User: The target is a SnoaL-like domain-containing protein from Bacteroidota.

Target sequence: MASLYSNPAEFKDPAFGLEAVPQTREEIAAKYQEMGEMFPDIKDEVVNVYPSGANHVVVEFVSSGSAPDGTKWSLPICTIFTVENGLITKDYTYYNNTPEE

Starting nanobody, numbered sequentially along the chain: DVQLVESGGGSVQAGGSLRLSCAASGKTLSTLAVGWFRQAPGKEREGVAAGNWPAGRTYYADSVKGRFTVSLDNAENTVYLQMNSLKPEDTALYYCAAVPPFFLNPLGPGFYDYWGQGTQVTVSS

Modelled complex:
């Protein structure tokens, strides 16, 4: 998975704040590993793919899994990828990051 | 690896205040979710307060809302739990814990990878 990215690549993820953050391939791999450990049953289902120009792809997908207490969650996500020279250079992800108590 | 060291525990009478500290080495807390948890004898460990510091959000258990405040001192790489208006029911061993940020309410202890050893808080009536 991390090999699909340039080194570094820029990420936006609402759980990590509002700004793009550069990530090395090692950091990207660690994030994917941690996500899989936190949610062993995580599943992503692509809903729509929208190519935009030569270098951008917008993907709508639904991510789902279980919390450690067994509560199931489902999260619609939109990611905008920038692809340059066959590698993802930007991974900008948007979703509702306002969990209620 | 991150190491977490809690301090600031002790004994206090009901209505009093304490401030707990969670100092970290190995990782910068401003890049993490950091939670405070407590466990009284014979009870399950429960989430008290937490911060997702990159997203700038804080979370509190209903039982402590308005009395406890979690904060980050970036310069000291330390997260604090200010506990005011303490009650005997707040008596417990208090732990800090850390995990990479995520999108769910981080008061569940099952989300956390790194834990401190705990600091005892005793509130007498």
């Amino acid at each position: 998975m991390a090999s699909l990215y340039s080194n570094p690549a820029e990420f936006k993820d609402p759980a990590f704040g509002l700004e793009a953050v550069p990530q090395t391939r090692e950091e990207i791999a660690a994030k994917y590993q941690e996500m899989g450990e936190m949610f062993p049953d995580i599943k992503d289902e692509v809903v729509n793919v929208y190519p935009s120009g030569a270098n951008h792809v917008v993907v709508e997908f639904v991510s789902s899994g279980s919390a450690p207490d067994g509560t199931k969650w489902s999260l619609p996500i939109c990611t905008i990828f920038t692809v340059e020279n066959g590698l993802i250079t930007k991974d900008y992800t948007y979703y509702n990051n306002t969990p209620e108590e | 690896d991150v190491q977490l060291v809690e301090s600031g525990g002790g004994s206090v009478q009901a209505g009093g205040s304490l401030r707990l500290s969670c100092a970290a080495s190995g990782k910068t807390l401003s890049t993490l979710a950091v939670g405070w948890f407590r466990q009284a004898p014979g009870k399950e460990r429960e989430g008290v307060a937490a911060g997702n510091w990159p997203a700038g959000r804080t979370y509190y258990a209903d039982s402590v809302k308005g009395r406890f405040t979690v904060s980050l001192d970036n310069a000291e790489n330390t997260v604090y739990l200010q506990m005011n208006s303490l009650k005997p029911e707040d008596t417990a061993l208090y732990y800090c814990a850390a995990v990479p940020p995520f999108f769910l309410n981080p008061l569940g202890p099952g989300f956390y990878d790194y834990w401190g050893q705990g600091t005892q808080v005793t509130v007498s009536s």

Expert: Every structure and binding outcome discussed here is computed, not measured.

User: What happens on changing the nanobody's leucine 104 to arginine? It sits in CDR3, against the target's Phe39 and Trp73.

Expert: The mutation is predicted to weaken binding, so the starting design remains the reference. No reliable pose emerges, but a charged side chain probably suits those aromatic rings less well than leucine does.

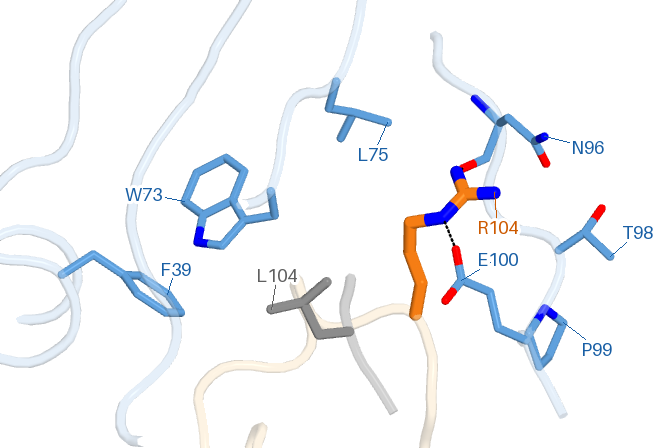
Leucine 104 to arginine near the target's Phe39 and Trp73, with the old side chain gray, the new one orange and target residues blue. Only one of the repeated predictions is pictured each time, with dashes for its possible hydrogen bonds; the discussion ignores those that don't recur across predictions.

User: How about tyrosine 59 to serine, phenylalanine 103 to methionine and glycine 110 to aspartate? On the target, CDR2's Tyr59 touches Pro99, while CDR3's Phe103 meets Phe39, Trp73, Leu75 and Tyr95, and Gly110 grazes Pro68.

Expert: This combination is computed to be unfavorable and is dropped. Its placement is uncertain. Losing aromatic packing may matter, though the mutations cannot be separated.

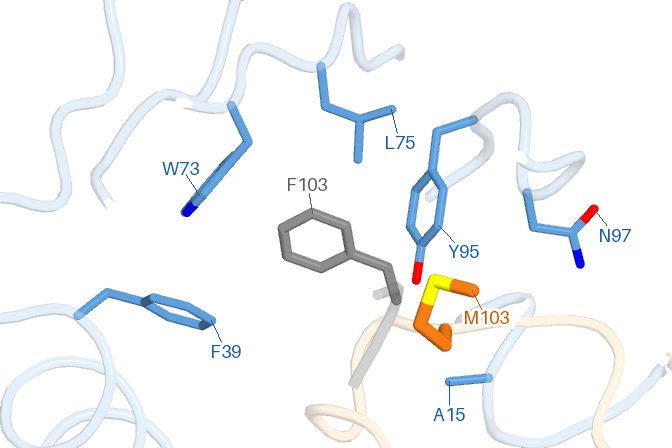
Phenylalanine 103 to methionine, with the target's Phe39, Trp73, Leu75 and Tyr95.

User: And proline 101 to glutamate, phenylalanine 103 to asparagine and leucine 104 to methionine? Pro101 rests on the target's Ala15 and Phe16, and the other two share its Phe39 and Trp73.

Expert: Predicted binding weakens, and the reference stands. There is no trustworthy pose, but putting polar groups against this hydrophobic surface is a plausible cost.

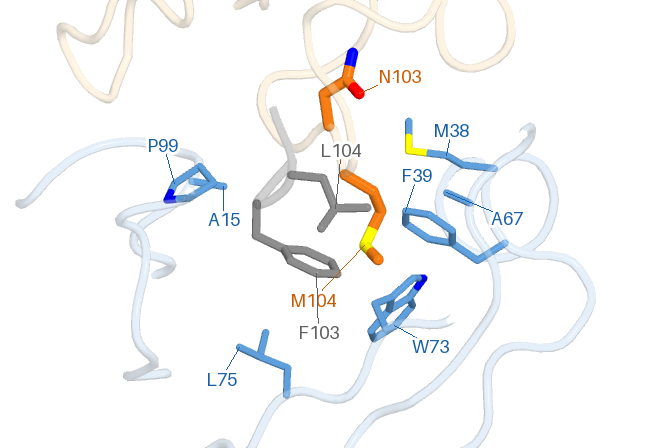
Leucine 104 to methionine and phenylalanine 103 to asparagine, overlaid on the reference pose near the target's Phe39, Trp73 and Leu75.

User: What about lysine 27 to arginine with phenylalanine 103 to tryptophan? Lys27, in CDR1, has no lasting target contact, and Phe103 occupies that hydrophobic patch.

Expert: The pair is predicted to strengthen binding and becomes the reference. Trp103 keeps the phenylalanine's partners and also reaches the target's Met35, while Arg27 makes no stable contact. The larger ring probably fills the site better, although its effect is not isolated.

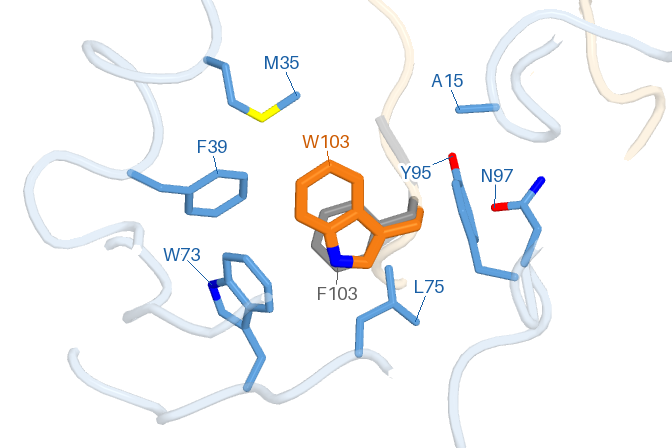
Phenylalanine 103 to tryptophan among the target's Met35, Phe39, Trp73, Leu75 and Tyr95.

User: Asparagine 105, in CDR3, lies against the target's Pro99. What does asparagine 105 to phenylalanine do?

Expert: It is predicted to be highly damaging and is not kept. With no dependable pose, the contacts offer no explanation.

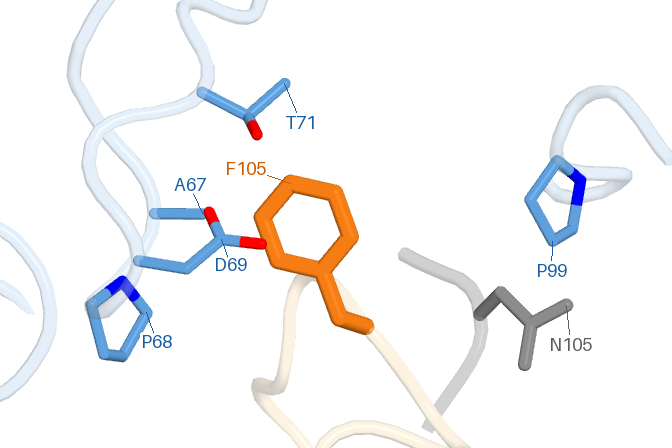
Asparagine 105 to phenylalanine, overlaid on the reference pose near the target's Ala67, Pro68 and Pro99.

User: Suppose asparagine 105 to phenylalanine comes with asparagine 52 to leucine and proline 106 to threonine. CDR2's Asn52 hydrogen-bonds to the backbone of the target's Ala15, and Pro106 has no consistent partner.

Expert: Together they are computed to be favorable, and all three enter the reference. The nanobody shifts position. Leu52 lies against Ala15, Phe105 lies against Pro99, and both Thr106 and the Phe105 backbone hydrogen-bond to the backbone of the target's Glu100. Arg27 gains a salt bridge to the target's Glu34, and Pro100 and Phe102 reach its Met38 and Met35, respectively. Trp103 and Leu104 leave the target's Phe39, and Phe111 leaves its Pro68.

Phe105 evidently depends on its context. Removing the rigid proline may let the loop align with the target's tail, but Leu52 could also contribute.

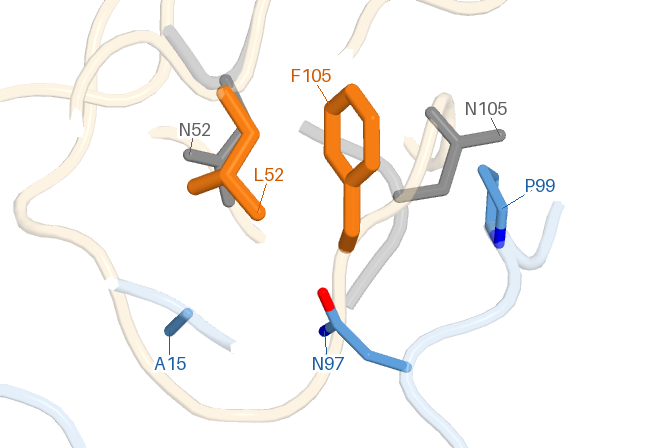
Asparagine 105 to phenylalanine and asparagine 52 to leucine, with the target's Ala15, Asn97 and Pro99.

User: Pro101 now touches the target's Phe16. How does proline 101 to methionine fare?

Expert: Binding is predicted to weaken sharply, so proline stays. The mutant has no convincing pose. Methionine is also hydrophobic, which suggests that proline's value lies in its compact shape or its hold on the loop.

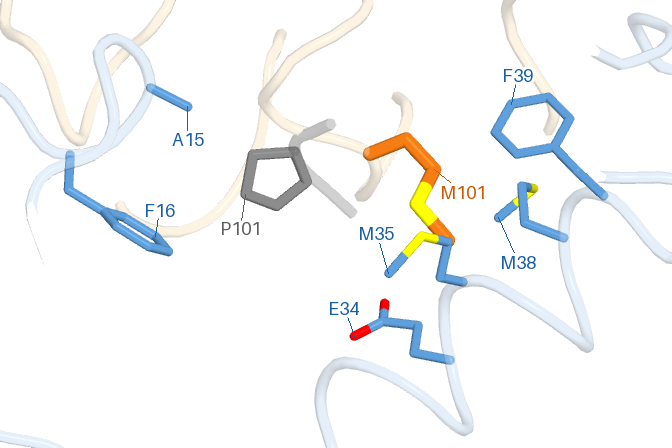
Proline 101 to methionine near the target's Ala15, Phe16, Met38 and Phe39.

User: What of tyrosine 59 to valine with glycine 110 to alanine? Tyr59 meets the target's Pro99, and Gly110 skims its Ala67, Pro68 and Asp69.

Expert: These are predicted to be tolerated, with essentially no change, and the reference is retained. Val59 still reaches Pro99 and Ala110 touches Asp69, while Phe111 loses the target's Thr71. Small nonpolar side chains seem adequate here.

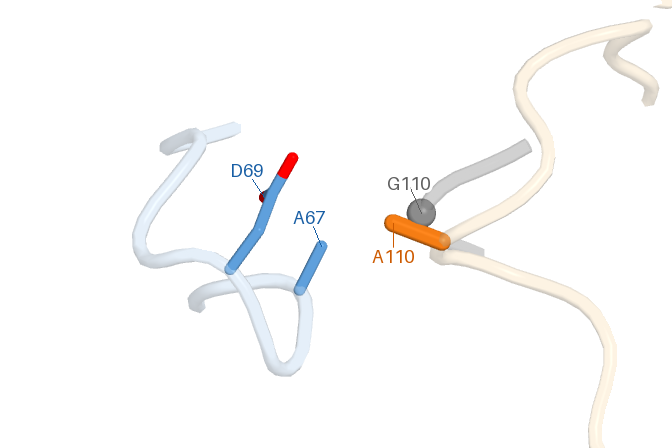
Glycine 110 to alanine beside the target's Ala67 and Asp69.

User: And leucine 52 to asparagine with phenylalanine 105 to aspartate? Leu52 contacts the target's Ala15, while Phe105 touches its Pro99 and bonds to its Glu100 backbone.

Expert: This mutant is computed to be strongly unfavorable and is set aside. Asn52 recovers its hydrogen bond to Ala15, and Asp105 keeps the old contacts and also touches the target's Asn97. However, Arg57 and Trp103 lose their hydrogen bonds to Asn97, with Arg57 turning to the backbone of the target's Pro14. The new polar contacts apparently do not repay that loss.

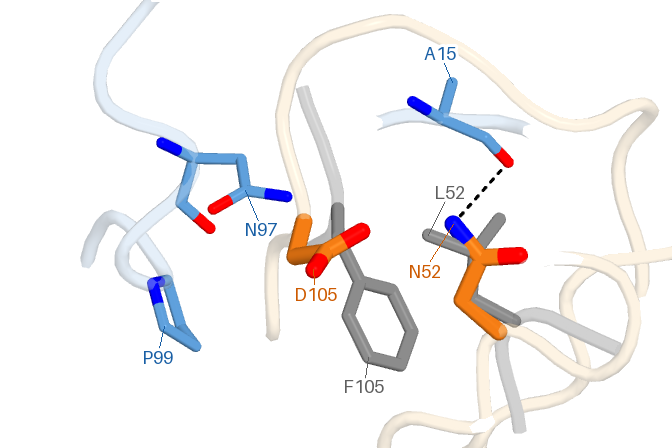
Phenylalanine 105 to aspartate and leucine 52 to asparagine, with the target's Ala15, Asn97 and Pro99.

User: What if phenylalanine 105 to aspartate accompanies tryptophan 103 to phenylalanine instead? Trp103 contacts the target's Met35, Ser63, Trp73, Leu75, Ile77 and Tyr95, and its backbone bonds to Asn97.

Expert: That is predicted to be damaging, leaving the reference unchanged. Phe103 misses Ser63, Ile77 and Asn97. Asp105 still touches the target's Pro99, now joined by Leu107, but residues 105 to 107 lose their bonds to its Glu100, and Arg57 loses the Asn97 backbone. A less filled pocket and a looser tail could both contribute.

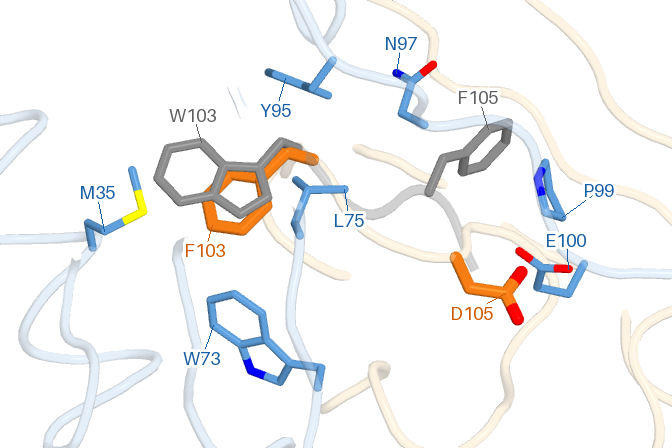
Tryptophan 103 to phenylalanine and phenylalanine 105 to aspartate, with the target's Met35, Trp73, Tyr95, Pro99 and Glu100.

User: How about proline 54 to isoleucine with threonine 106 to phenylalanine? CDR2's Pro54 rests on the target's Phe16, and Thr106 bonds to its Glu100 backbone.

Expert: The pair is predicted to weaken binding greatly and is discarded. No clear pose results. Phenylalanine lacks threonine's hydrogen-bonding hydroxyl, and isoleucine may reshape CDR2, so either could be responsible.

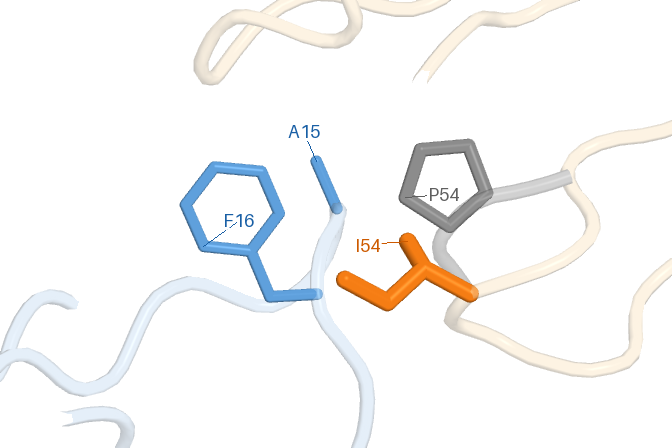
Proline 54 to isoleucine beside the target's Ala15 and Phe16.

User: What about tyrosine 59 to valine with leucine 107 to arginine? Tyr59 touches the target's Pro99, while CDR3's Leu107 touches its Glu101 and pairs with its Glu100 backbone.

Expert: The computed effect is very unfavorable, so neither is kept, and the pose is unresolved. Val59 was tolerated in another pairing, which casts suspicion on Arg107 despite the nearby glutamates.

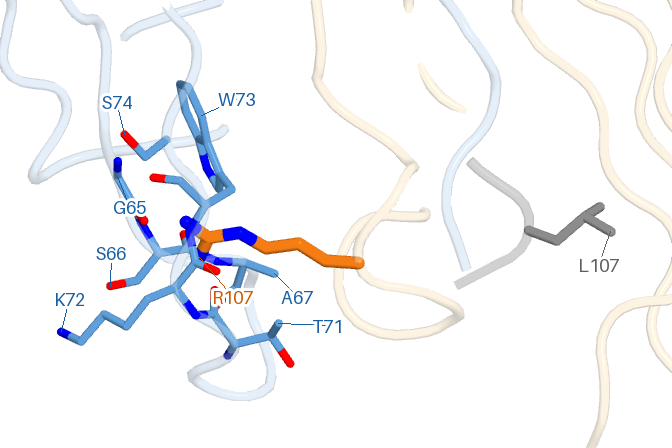
Leucine 107 to arginine, overlaid on the reference pose near the target's Thr71, Lys72 and Trp73.

User: And tryptophan 103 to phenylalanine with phenylalanine 105 to asparagine? The old residues sit in the target's hydrophobic pocket and along its Pro99 and Glu100, respectively.

Expert: Restoring these starting residues is predicted to weaken binding, and the reference holds. Val99 gains the target's Met38 and Leu107 its Pro99, which Asn105 also touches. As with Asp105, though, the Glu100 bonds vanish, Arg57 loses the target's Asn97 backbone and Phe103 reaches less of the pocket. The resemblance suggests that aspartate's charge was not the main problem in that pairing.

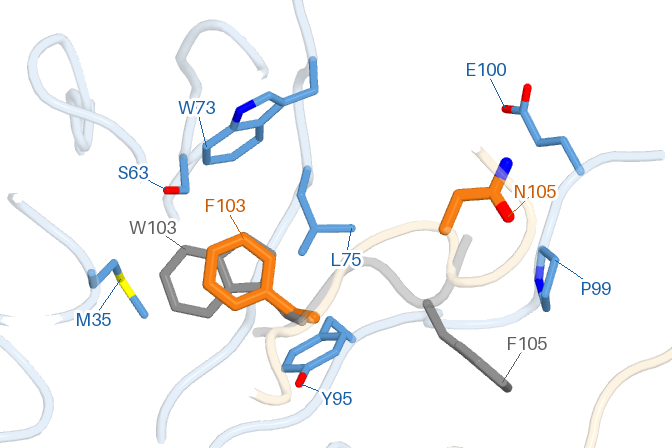
Tryptophan 103 to phenylalanine and phenylalanine 105 to asparagine, with the target's Ser63, Trp73, Tyr95, Pro99 and Glu100.

User: Gly110 only brushes the target's loop from Ala67 to Asp69. What does glycine 110 to asparagine do?

Expert: It is computed to be unfavorable, so glycine remains. Asn110 touches and hydrogen-bonds to Asp69, but Arg57 loses the target's Asn97 backbone and Phe111 its Thr71. The tolerated mutant with Ala110 also lost Thr71, so the Asn97 bond may be the more telling loss.

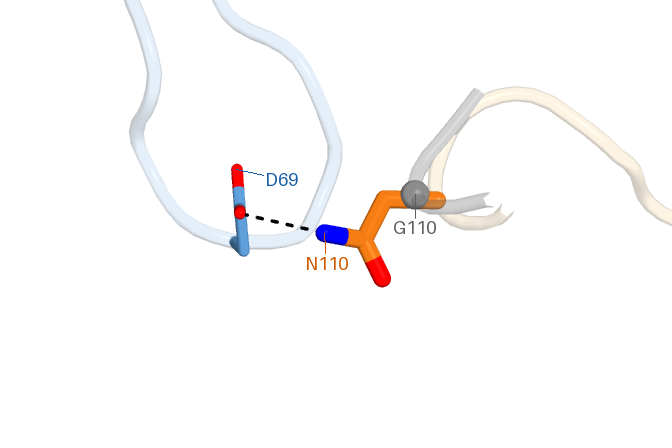
Glycine 110 to asparagine beside the target's Asp69.

User: What about aspartate 113 to lysine? This CDR3 residue makes only glancing contact with the target's Met38 and Pro68.

Expert: The mutation is predicted to be advantageous and joins the reference. Lys113 has no persistent partner. Elsewhere, Val99 gains the target's Met38, Phe102 its Glu34 and Trp103 its Thr93, while Phe102 and Phe111 leave its Phe39. Direct contacts do not explain the gain, which may come from loop repositioning or a better charge match to this acidic target.

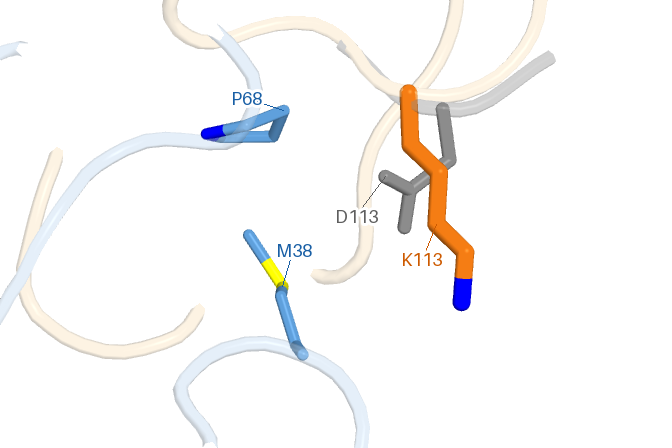
Aspartate 113 to lysine near the target's Met38 and Pro68.

User: And proline 101 to methionine with phenylalanine 102 to tyrosine? Pro101 touches the target's Phe16, and Phe102 lies on its helix at Glu34, Met35 and Met38.

Expert: This is predicted to be severely damaging and is not adopted. Met101 moves to the target's Phe39, and Tyr102 to its Asp13, Ala15, Phe16 and Lys31. Ala55 trades the target's Phe16 for packing and a backbone bond with Ala15, while Trp103 loses Ile77 and a hydrogen bond to Ser63. The loop seems to sit differently. Met101 was already damaging alone, so tyrosine's share is unclear.

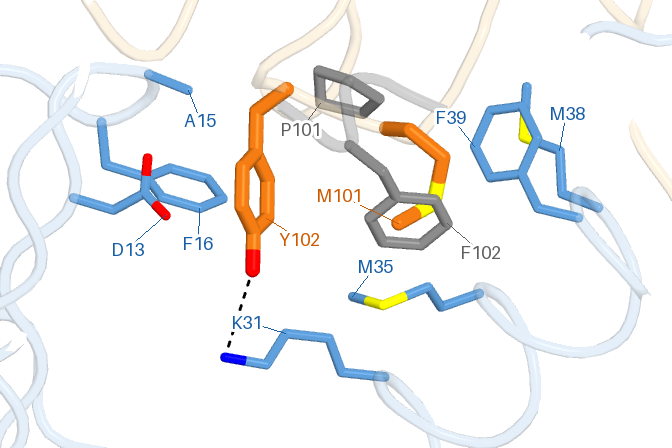
Phenylalanine 102 to tyrosine and proline 101 to methionine, with the target's Asp13, Phe16, Lys31, Met38 and Phe39.

User: Which design comes out best overall?

Expert: The reference carrying Arg27, Leu52, Trp103, Phe105, Thr106 and Lys113. It is predicted to bind far better than the starting nanobody, with moderate confidence in the modelled interface.

Final sequence: DVQLVESGGGSVQAGGSLRLSCAASGRTLSTLAVGWFRQAPGKEREGVAAGLWPAGRTYYADSVKGRFTVSLDNAENTVYLQMNSLKPEDTALYYCAAVPPFWLFTLGPGFYKYWGQGTQVTVSS

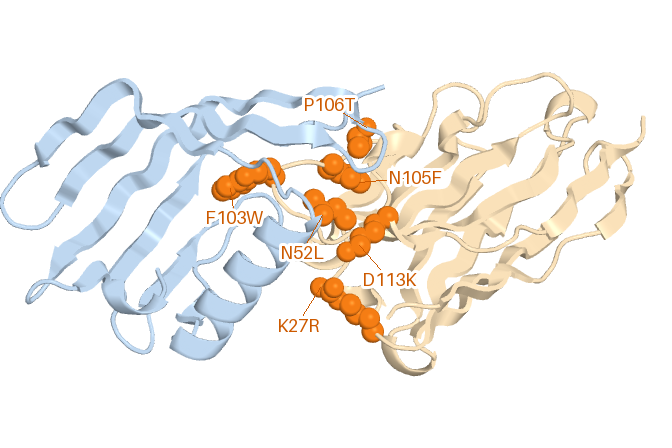
The whole final complex, with the target pale blue, the nanobody pale orange and side chains that differ from the start as orange spheres.

User: So what does this target want from a binder?

Expert: The predictions favor a largely hydrophobic CDR3 supported by backbone hydrogen bonds. At its center, a large aromatic, Trp103, fills the target's pocket of Met35, Trp73, Leu75, Ile77, Thr93 and Tyr95 and bonds to Ser63 and Asn97. Nonpolar Leu104 and Phe111 cover the target's Trp73, while Val99, Pro100 and Phe102 cover its helix around Met38, with Arg27 pairing with its Glu34. Pro54 and Pro101 rest on the target's Phe16, and Leu52 on its Ala15.

Along the target's tail, the predictions favor Arg57 bonded to Asn97 and the backbones of residues 105 and 107 paired with Glu100. Phe105 is favored only in the company of Leu52 and Thr106. Position 110 is best kept small, and lysine is preferred to aspartate at 113.

The predictions argue against arginine at 104, methionine at 101 and, less certainly, arginine at 107 or polar residues at 103. They also disfavor gaining a local hydrogen bond at the expense of those holding the target's Asn97 and Glu100.